# Minibinder variants against bacterial peptide deformylase

The target is bacterial peptide deformylase.

Target sequence: MSVQGLVKFDNPILKKVLKPVKNFEDVENIISNMYDTMYENDGIGLAANQIGIDLNIIIVDLSHIDSNFHPKTYINGKILEKTGSKIMEEGCLSLPKIKLEVNRAEKIYFYYEDKNGNPFKEDLNGLLSTVIQHEMDHVNGRLIIDYASKIQKQQFLKTLQKLHE

Starting binder sequence: SERLKREELERLQGQLRDAQRRWRAGEPTVPPEIAREAPRLIQDVIDQYERDAAAAGGNEPAINQAFFRAAVHIRFIVRLAAGEKIELLM

In silico complex, binder last:
């Protein structure tokens, strides 16, 4: 397996609502490439569209922050309920150098499937809840800059363009 | 190769000396207790990588994943020991 390149901030796939996985036999290589890409870029989460894949797959690994966490893959995820509110500064691997305070639910009730298609529902809170909400925004074609004012977003896009020059 | 991966992890481990040098020079750094634990924590990461690579039984994709995970963990510890703010990159 090899590290896949991250898509650039202006790639249209970052604006797509991603498709459900139906053939679970084909996802292992995609997931492996997602982990390699996330780790090479010091990430704690990734959605498949950040490596150009139009599928509802996200990964999270918080284990270097808290050893009670383990790497985990969530397929066909859907947030069923949101409660509470908290603000956290977030970055995005597809938006280098951009940081933004984002309001997230404190707790979520989250549906997902494992690599074999087995369904699960879990109550999640804390940092894991925040990361999953971020990655599910990618699944739904949203980026953290979509929460900024129009003027702030234009400034962020200007910054991103300069990094690619 | 396994040898090149191990050498890269040891290179990352060696970056801790620069972080500790900056702390001794009076630059903004992590509290002393974090700096004291960092060498042990990094060695634990390397030891875990070696166990994971051995358990993979020659499965190169699994070895690569264990390597990348260990590398990110060591970089995190070095940056923390240098007093750097940890960014939540998603």
């Amino acid at each position: 397996m090899s590290v896949q390149g991250l898509v650039k901030f202006d790639n249209p796939i970052l604006k797509k609502v991603l498709k459900p996985v139906k053939n679970f036999e084909d996802v292992e290589n995609i997931i492996s490439n997602m982990y390699d890409t996330m780790y090479e870029n010091d990430g704690i989460g990734l959605a498949a569209n950040q490596i150009g894949i139009d599928l509802n797959i996200i990964i999270v690994d918080l284990s270097h922050i808290d050893s009670n966490f383990h790497p985990k893959t969530y397929i066909n995820g859907k947030i069923l309920e949101k409660t509470g509110s908290k603000i956290m500064e977030e970055g995005c691997l597809s938006l280098p150098k951009i940081k933004l305070e984002v309001n997230r639910a404190e707790k979520i009730y989250f549906y997902y499937e494992d690599k074999n298609g087995n369904p699960f529902k879990e109550d999640l809170n804390g940092l894991l809840s925040t990361v999953i909400q971020h990655e599910m925004d990618h699944v739904n074609g949203r980026l953290i800059i979509d929460y900024a004012s129009k003027i702030q977003k234009q400034q962020f896009l200007k910054t991103l363009q300069k990094l690619h020059e | 190769s396994e040898r090149l991966k191990r050498e890269e992890l040891e290179r990352l481990q060696g970056q801790l000396r620069d972080a500790q040098r900056r702390w001794r020079a009076g630059e903004p750094t992590v509290p002393p207790e974090i700096a004291r634990e960092a060498p042990r924590l990094i060695q634990d990461v390397i030891d875990q990588y070696e166990r994971d690579a051995a358990a993979a039984g020659g499965n190169e994709p699994a070895i690569n994943q264990a390597f990348f995970r260990a590398a990110v963990h060591i970089r995190f510890i070095v940056r923390l020991a240098a007093g750097e703010k940890i960014e939540l990159l998603m």

Every structure and binding outcome here is computed, and none has been measured.

## Gln65Asn/Arg75Tyr/Arg79Lys/Met90Ser

This four-swap variant comes out far behind the starting sequence in the prediction, with no reliable pose. In the parent's third helix, Gln65 rests against target Tyr35 and Tyr39, while Arg75 and Arg79 form salt bridges with target Asp42. Met90, the binder's last residue, lies against target Ile44, Glu90, Val131 and His134. Tyrosine removes a positive charge and serine removes nonpolar bulk, but their effects cannot be separated.

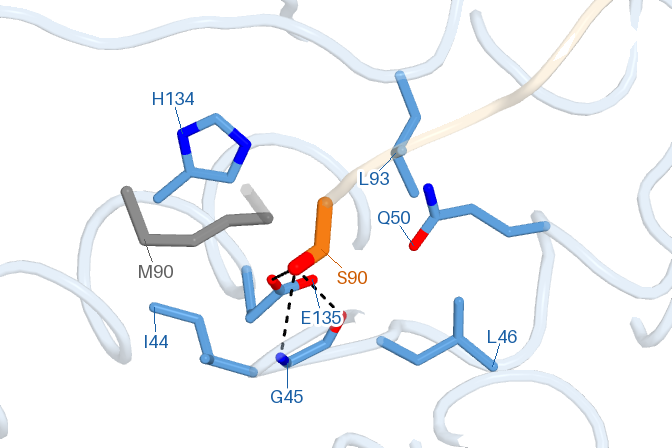
Met90Ser near target Ile44, Gln50 and His134, with the old side chain gray, the new one orange and target residues blue. These views use one predicted model apiece and draw its polar contacts as dashes; the discussion ignores those that don't recur across predictions.

## Arg75Ser

With Arg75Ser alone, predicted binding is much weaker, and the binder's position becomes uncertain. Serine is short and neutral, so it cannot reproduce the salt bridge to target Asp42. Keeping Arg79 is apparently not enough to compensate.

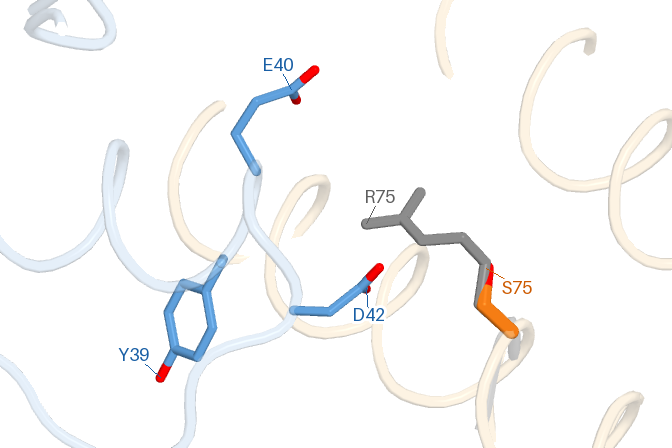
Arg75Ser laid onto the parent's pose, beside target Tyr39, Glu40 and Asp42.

## Arg75Tyr/Phe76Tyr/Lys85His/Met90Arg

These swaps together are expected to hurt, and no dependable complex emerges. They disturb the salt bridges from Arg75 to target Asp42 and from Lys85 to target Glu89. They also add a hydroxyl where Phe76 meets target His64 and Ile65, and a charge in Met90's largely nonpolar site. Any of these could contribute.

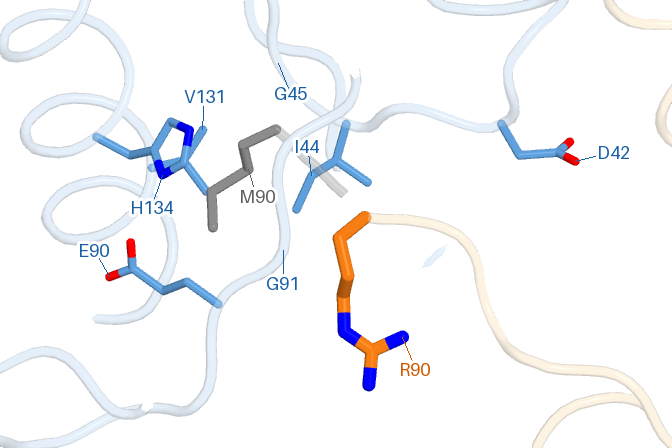
Met90Arg overlaid on the parent's pose, near target Ile44, Val131 and His134.

## Phe68Tyr

Phe68Tyr leaves computed binding about the same, so the parent sequence stays. The ring, on the third helix, still lies against target Tyr39 and now also reaches Asp36. This partly polar surface seems to accept a hydroxyl without rewarding it.

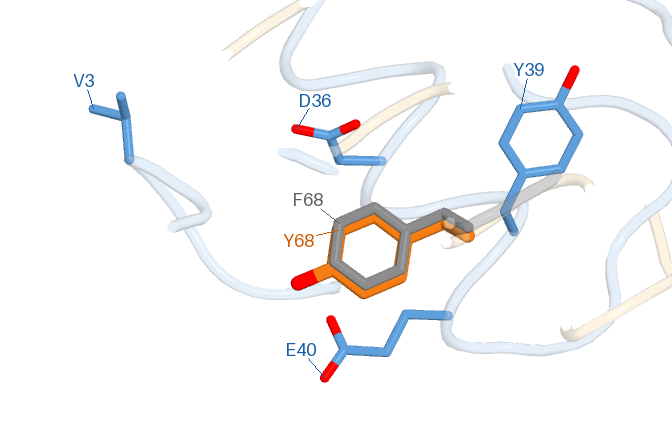
Phe68Tyr with target Val3, Asp36, Tyr39 and Glu40.

## Phe76Leu

The Phe76Leu variant is predicted to bind far more weakly and has no trustworthy pose. Phe76 sits against the target loop carrying His64 and Ile65. Leucine is also hydrophobic, which suggests that the ring's size or flat face matters here.

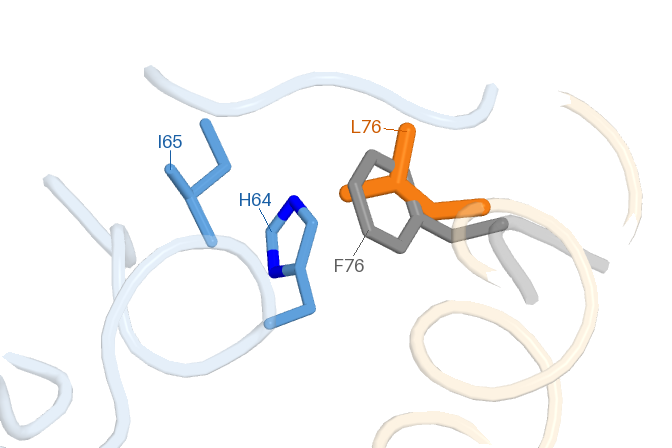
Phe76Leu beside target His64 and Ile65.

## Leu89Met

Predicted binding holds level with Leu89Met, which is not kept. This tail residue retains its backbone hydrogen bond to target Ile44 and its contacts with Gly91 and Leu93, and adds Cys92. A main-chain bond can survive a change of side chain, which may explain the tolerance.

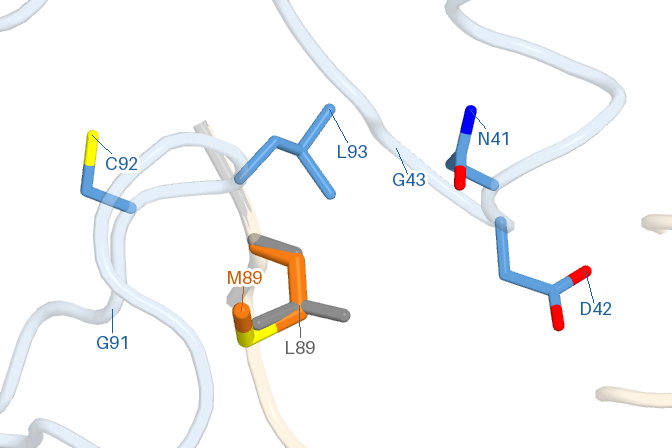
Leu89Met near target Gly91, Cys92 and Leu93.

## His73Tyr/Phe76Leu/Leu88His/Met90Val

Computed binding drops sharply for this set, leaving the pose unresolved. In the parent, His73 touches target His64, and Leu88 nestles against target Ile44, Met88 and Leu127, a greasy patch where histidine is probably less at home. Valine shortens the reach of position 90. Phe76Leu is costly even alone, so the other swaps cannot be judged.

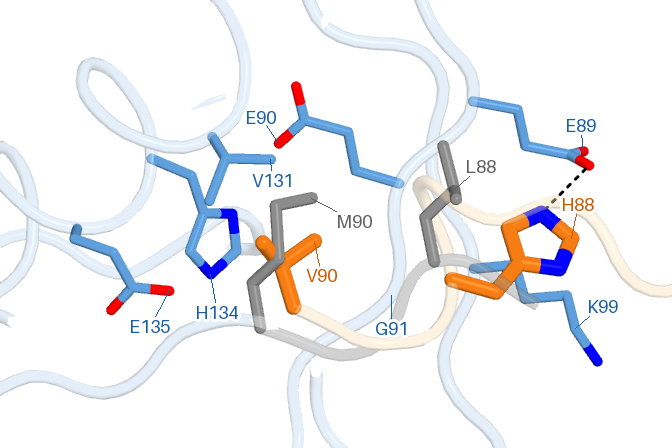
Met90Val and Leu88His near target Glu90, Gly91, Val131 and His134.

## Gln65Gly/His73Asn/Arg75Asn/Arg79Tyr

This combination falls well behind in the prediction and yields no convincing pose. Both arginines that pair with target Asp42 become neutral, a plausible cause. Glycine also removes the side chain facing target Tyr35 and Tyr39 and tends to loosen helices, while Asn73 offers no ring to target His64.

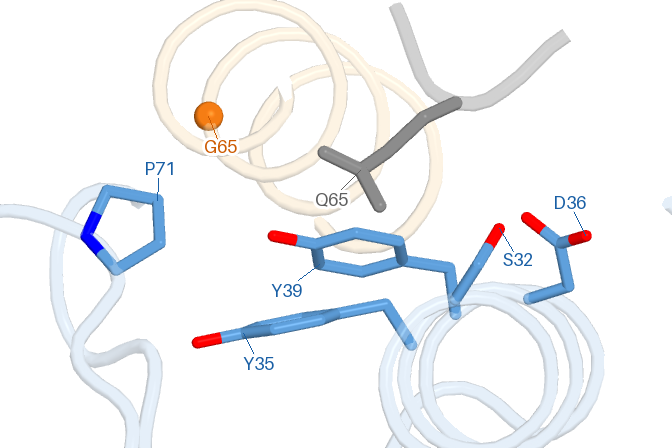
Gln65Gly placed on the parent's pose, near target Tyr35, Asp36 and Tyr39.

## Glu87Met

Glu87Met makes no clear difference to predicted binding, and the parent keeps glutamate. The tail loses its salt bridge to target Lys99, but methionine still lies along that lysine and also touches Gly91. Either the ion pair contributes little or the new packing offsets its loss.

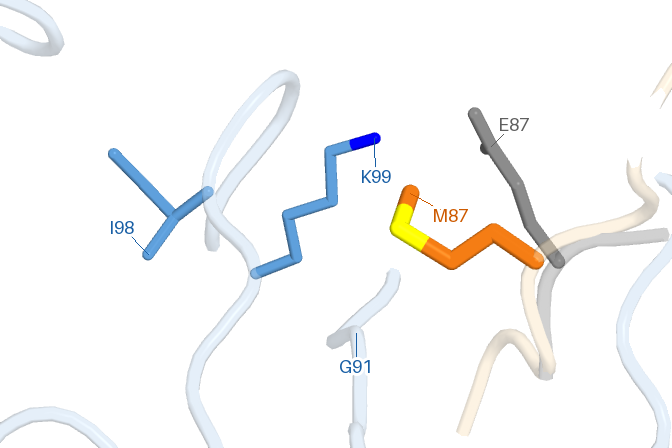
Glu87Met beside target Gly91, Ile98 and Lys99.

## Arg69Pro

Predicted binding is weaker with Arg69Pro. Arginine spans target Tyr39 and Pro71, whereas proline reaches only Tyr39, and binder Val72 loses touch with target Asp42. Proline lacks the amide hydrogen a helix needs, so local distortion may add to the cost.

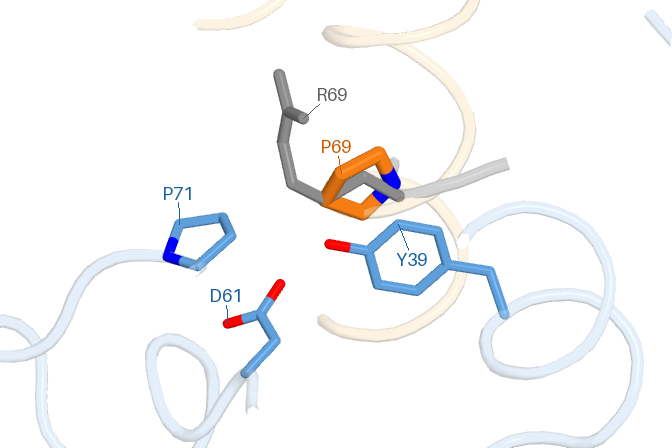
Arg69Pro with target Tyr39, Asp61 and Pro71.

## Gln65Asn/His73Arg/Glu87Asp/Met90Arg

These four swaps are expected to hurt badly, and the binder cannot be placed reliably. The side chains facing target Tyr35 and Lys99 get shorter, and arginines replace both the ring beside target His64 and the methionine beside target Ile44 and Val131. Burying a charge at position 90 is a possible culprit, though it is not isolated.

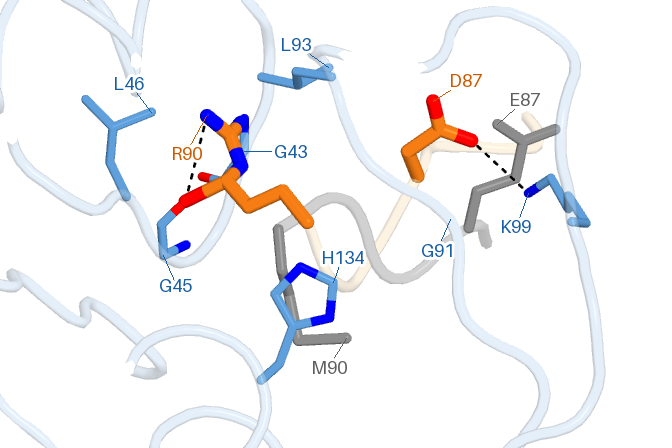
Met90Arg and Glu87Asp near target Gly91, Leu93, Lys99 and His134.

## Met90Asn

On its own, Met90Asn sends computed binding down and leaves the pose in doubt. In the parent, Met90 hydrogen-bonds through its backbone to target Gln50 and Gly91, while its side chain lies against Ile44, Val131 and His134. Asparagine has the same backbone, so its shorter, polar side chain is the likely problem.

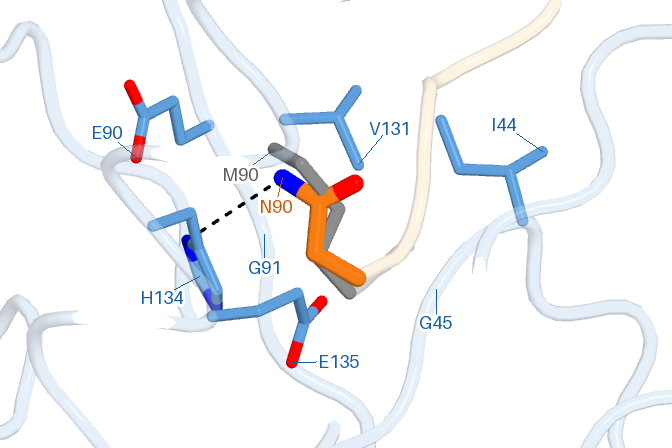
Met90Asn among target Ile44, Glu90, Val131 and His134.

## Phe68Trp/Phe76Gln/Leu88Gln/Met90Ile

The prediction puts this variant far behind, without a credible pose. Glutamines replace the hydrophobic groups facing target His64 and Ile65 (Phe76) and target Ile44, Met88 and Leu127 (Leu88). A larger ring at 68 and a branched chain at 90 may also fit poorly, but no single swap can be blamed.

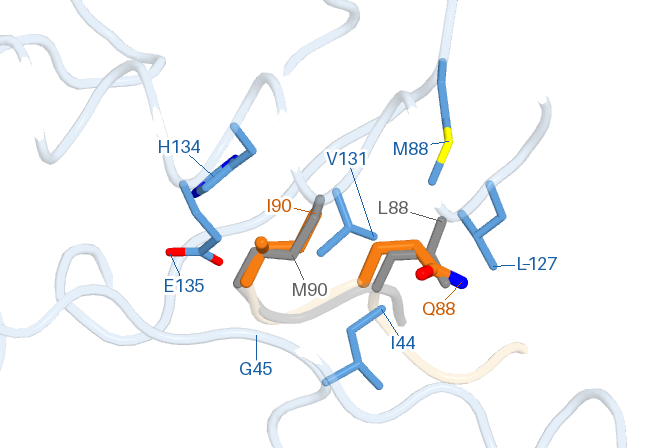
Met90Ile and Leu88Gln near target Ile44, Met88, Leu127 and Val131.

## Arg75His

Arg75His is predicted to bind much more weakly, with no settled pose. Histidine is shorter than arginine and mostly uncharged at neutral pH. As with serine, the loss points to a need for a long, positive partner for target Asp42.

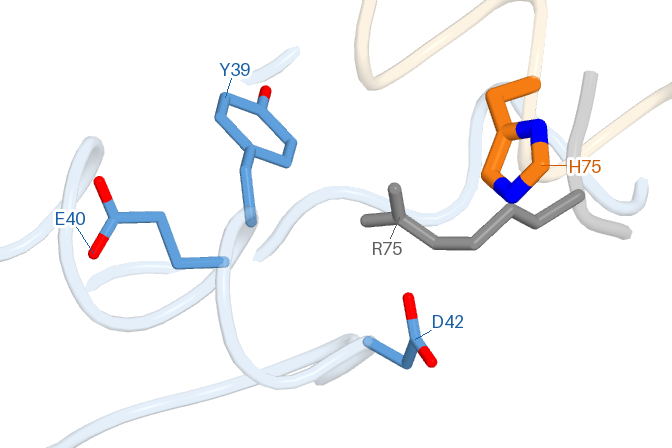
Arg75His beside target Tyr39, Glu40 and Asp42.

## Val72Phe

With Val72Phe, predicted binding is much stronger, and this variant becomes the parent sequence. Valine on the third helix touches target Tyr39 and Asp42. Phenylalanine keeps both and extends to His64, probably filling space between the target's helix and that loop which valine leaves open.

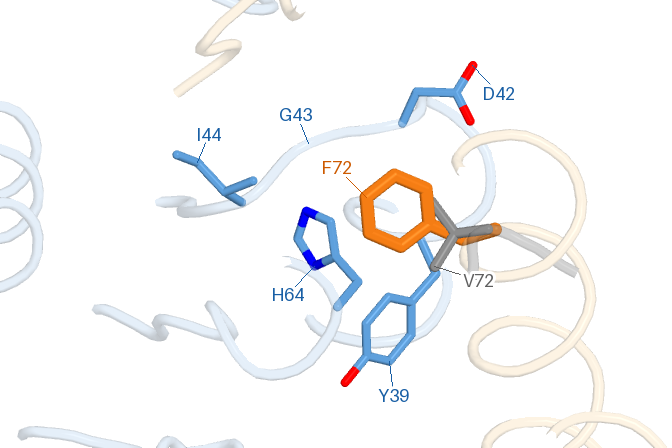
Val72Phe with target Tyr39, Asp42 and His64.

## Trp23Arg/Pro28Ile/Gln65Arg/Phe68Tyr

This set comes out far ahead of the Phe72 parent in the prediction, and all four swaps carry forward. The contacts do not explain why. Position 23 in the first helix and position 28 in a loop make no lasting target contact before or after. Arg65 rests on target Tyr35 as glutamine does, and Tyr68 meets target Val3, Asp36, Tyr39 and Glu40, just as phenylalanine does in the Phe72 parent. Phe68Tyr alone is neutral on the starting sequence, and none of the four can be singled out.

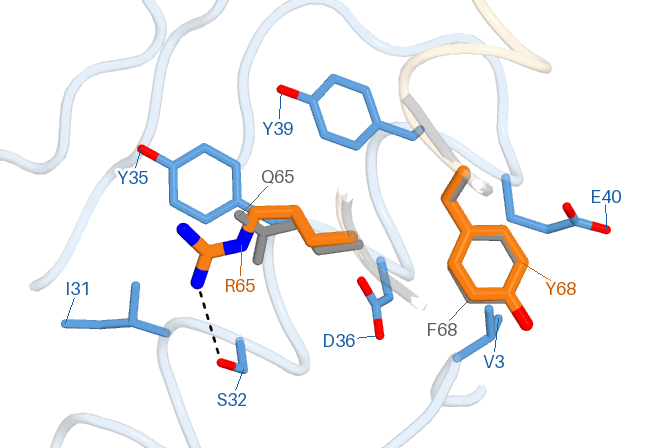
Phe68Tyr and Gln65Arg near target Val3, Tyr35, Asp36, Tyr39 and Glu40.

## Arg69Leu/His73Phe/Phe76Ser/Met90Thr

Against the new parent, computed binding goes down steeply for these swaps. Arg69 in that parent forms a salt bridge with target Asp61 and a hydrogen bond with Ser63, and touches Tyr39 and Pro71, but leucine retains only Tyr39. Phe73 adds target Ser63 to its His64 contact, while Ser76 only grazes His64.

Thr90 gains hydrogen bonds to target Leu93 and His134 but gives up Gln50 and Glu90. Elsewhere, binder Leu88 loses its contact with target Met88 and its backbone bond to Gly91, and Arg75 gains a bond to the target's Glu40 backbone. The new contacts apparently do not repay the losses, whose individual costs are unknown.

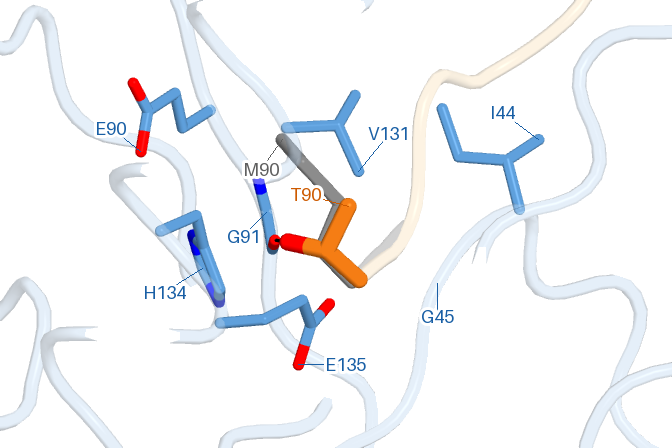
Met90Thr among target Ile44, Gly91, Val131 and His134.

## Leu89Tyr

Leu89Tyr is expected neither to help nor to hurt, and is not kept. Tyrosine preserves the backbone bond to target Ile44 and the contact with Leu93, trading Gly91 for Lys99. Binder Leu88 picks up target Leu127, while Met90 gains target Met88 and Thr130 but loses its bond to Gln50. The tail seems to adjust at little net cost.

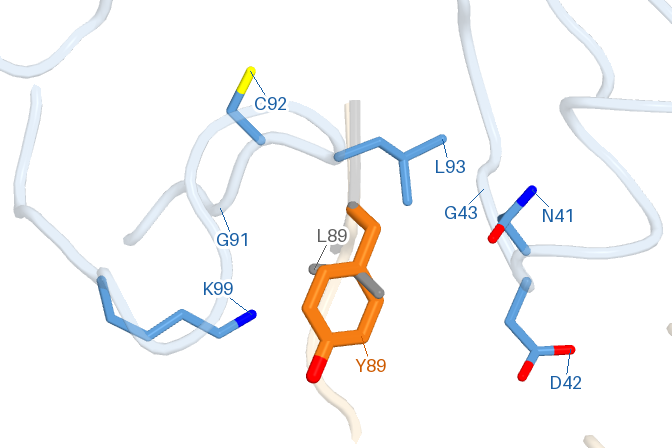
Leu89Tyr near target Gly91, Leu93 and Lys99.

## What the target favors

The best design carries Trp23Arg/Pro28Ile/Gln65Arg/Phe68Tyr/Val72Phe. It is predicted to bind far more tightly than the start, with a confidently modelled interface.

Final sequence: SERLKREELERLQGQLRDAQRRRRAGEITVPPEIAREAPRLIQDVIDQYERDAAAAGGNEPAINRAFYRAAFHIRFIVRLAAGEKIELLM

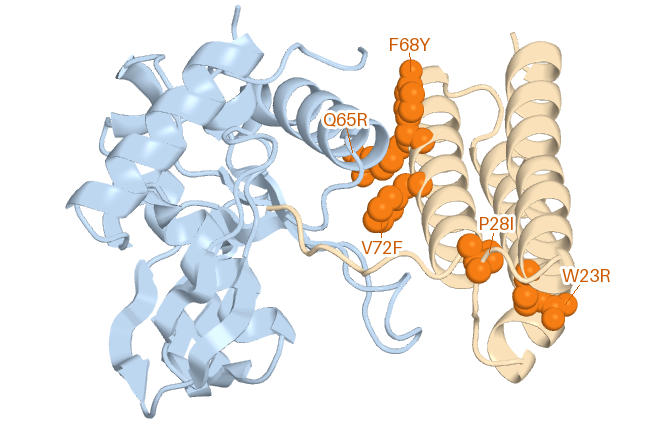
The final complex, with the target pale blue, the binder pale orange and side chains that differ from the start as orange spheres.

On the binder's third helix, the predictions favor phenylalanine at 72, bridging target Tyr39 and His64, and at 76, against His64. They favor arginine at 75 for target Asp42, which Arg79 also pairs with, and at 69, within reach of target Asp61 and Ser63. Phenylalanine or tyrosine suits position 68. The swaps at 23, 28, 65 and 68 help in the prediction as a group, for unclear reasons.

In the tail, the modelled interface relies on backbone hydrogen bonds to target Ile44 and Gly91 and on the long, nonpolar Met90 against target Val131 and His134. Leu88 covers a hydrophobic patch, though it is never changed alone. Position 87 accepts methionine, and 89 accepts methionine or tyrosine.

The predictions argue against removing the charge at 75, replacing the ring at 76 with a smaller side chain, putting proline at 69, or placing a short polar residue at 90.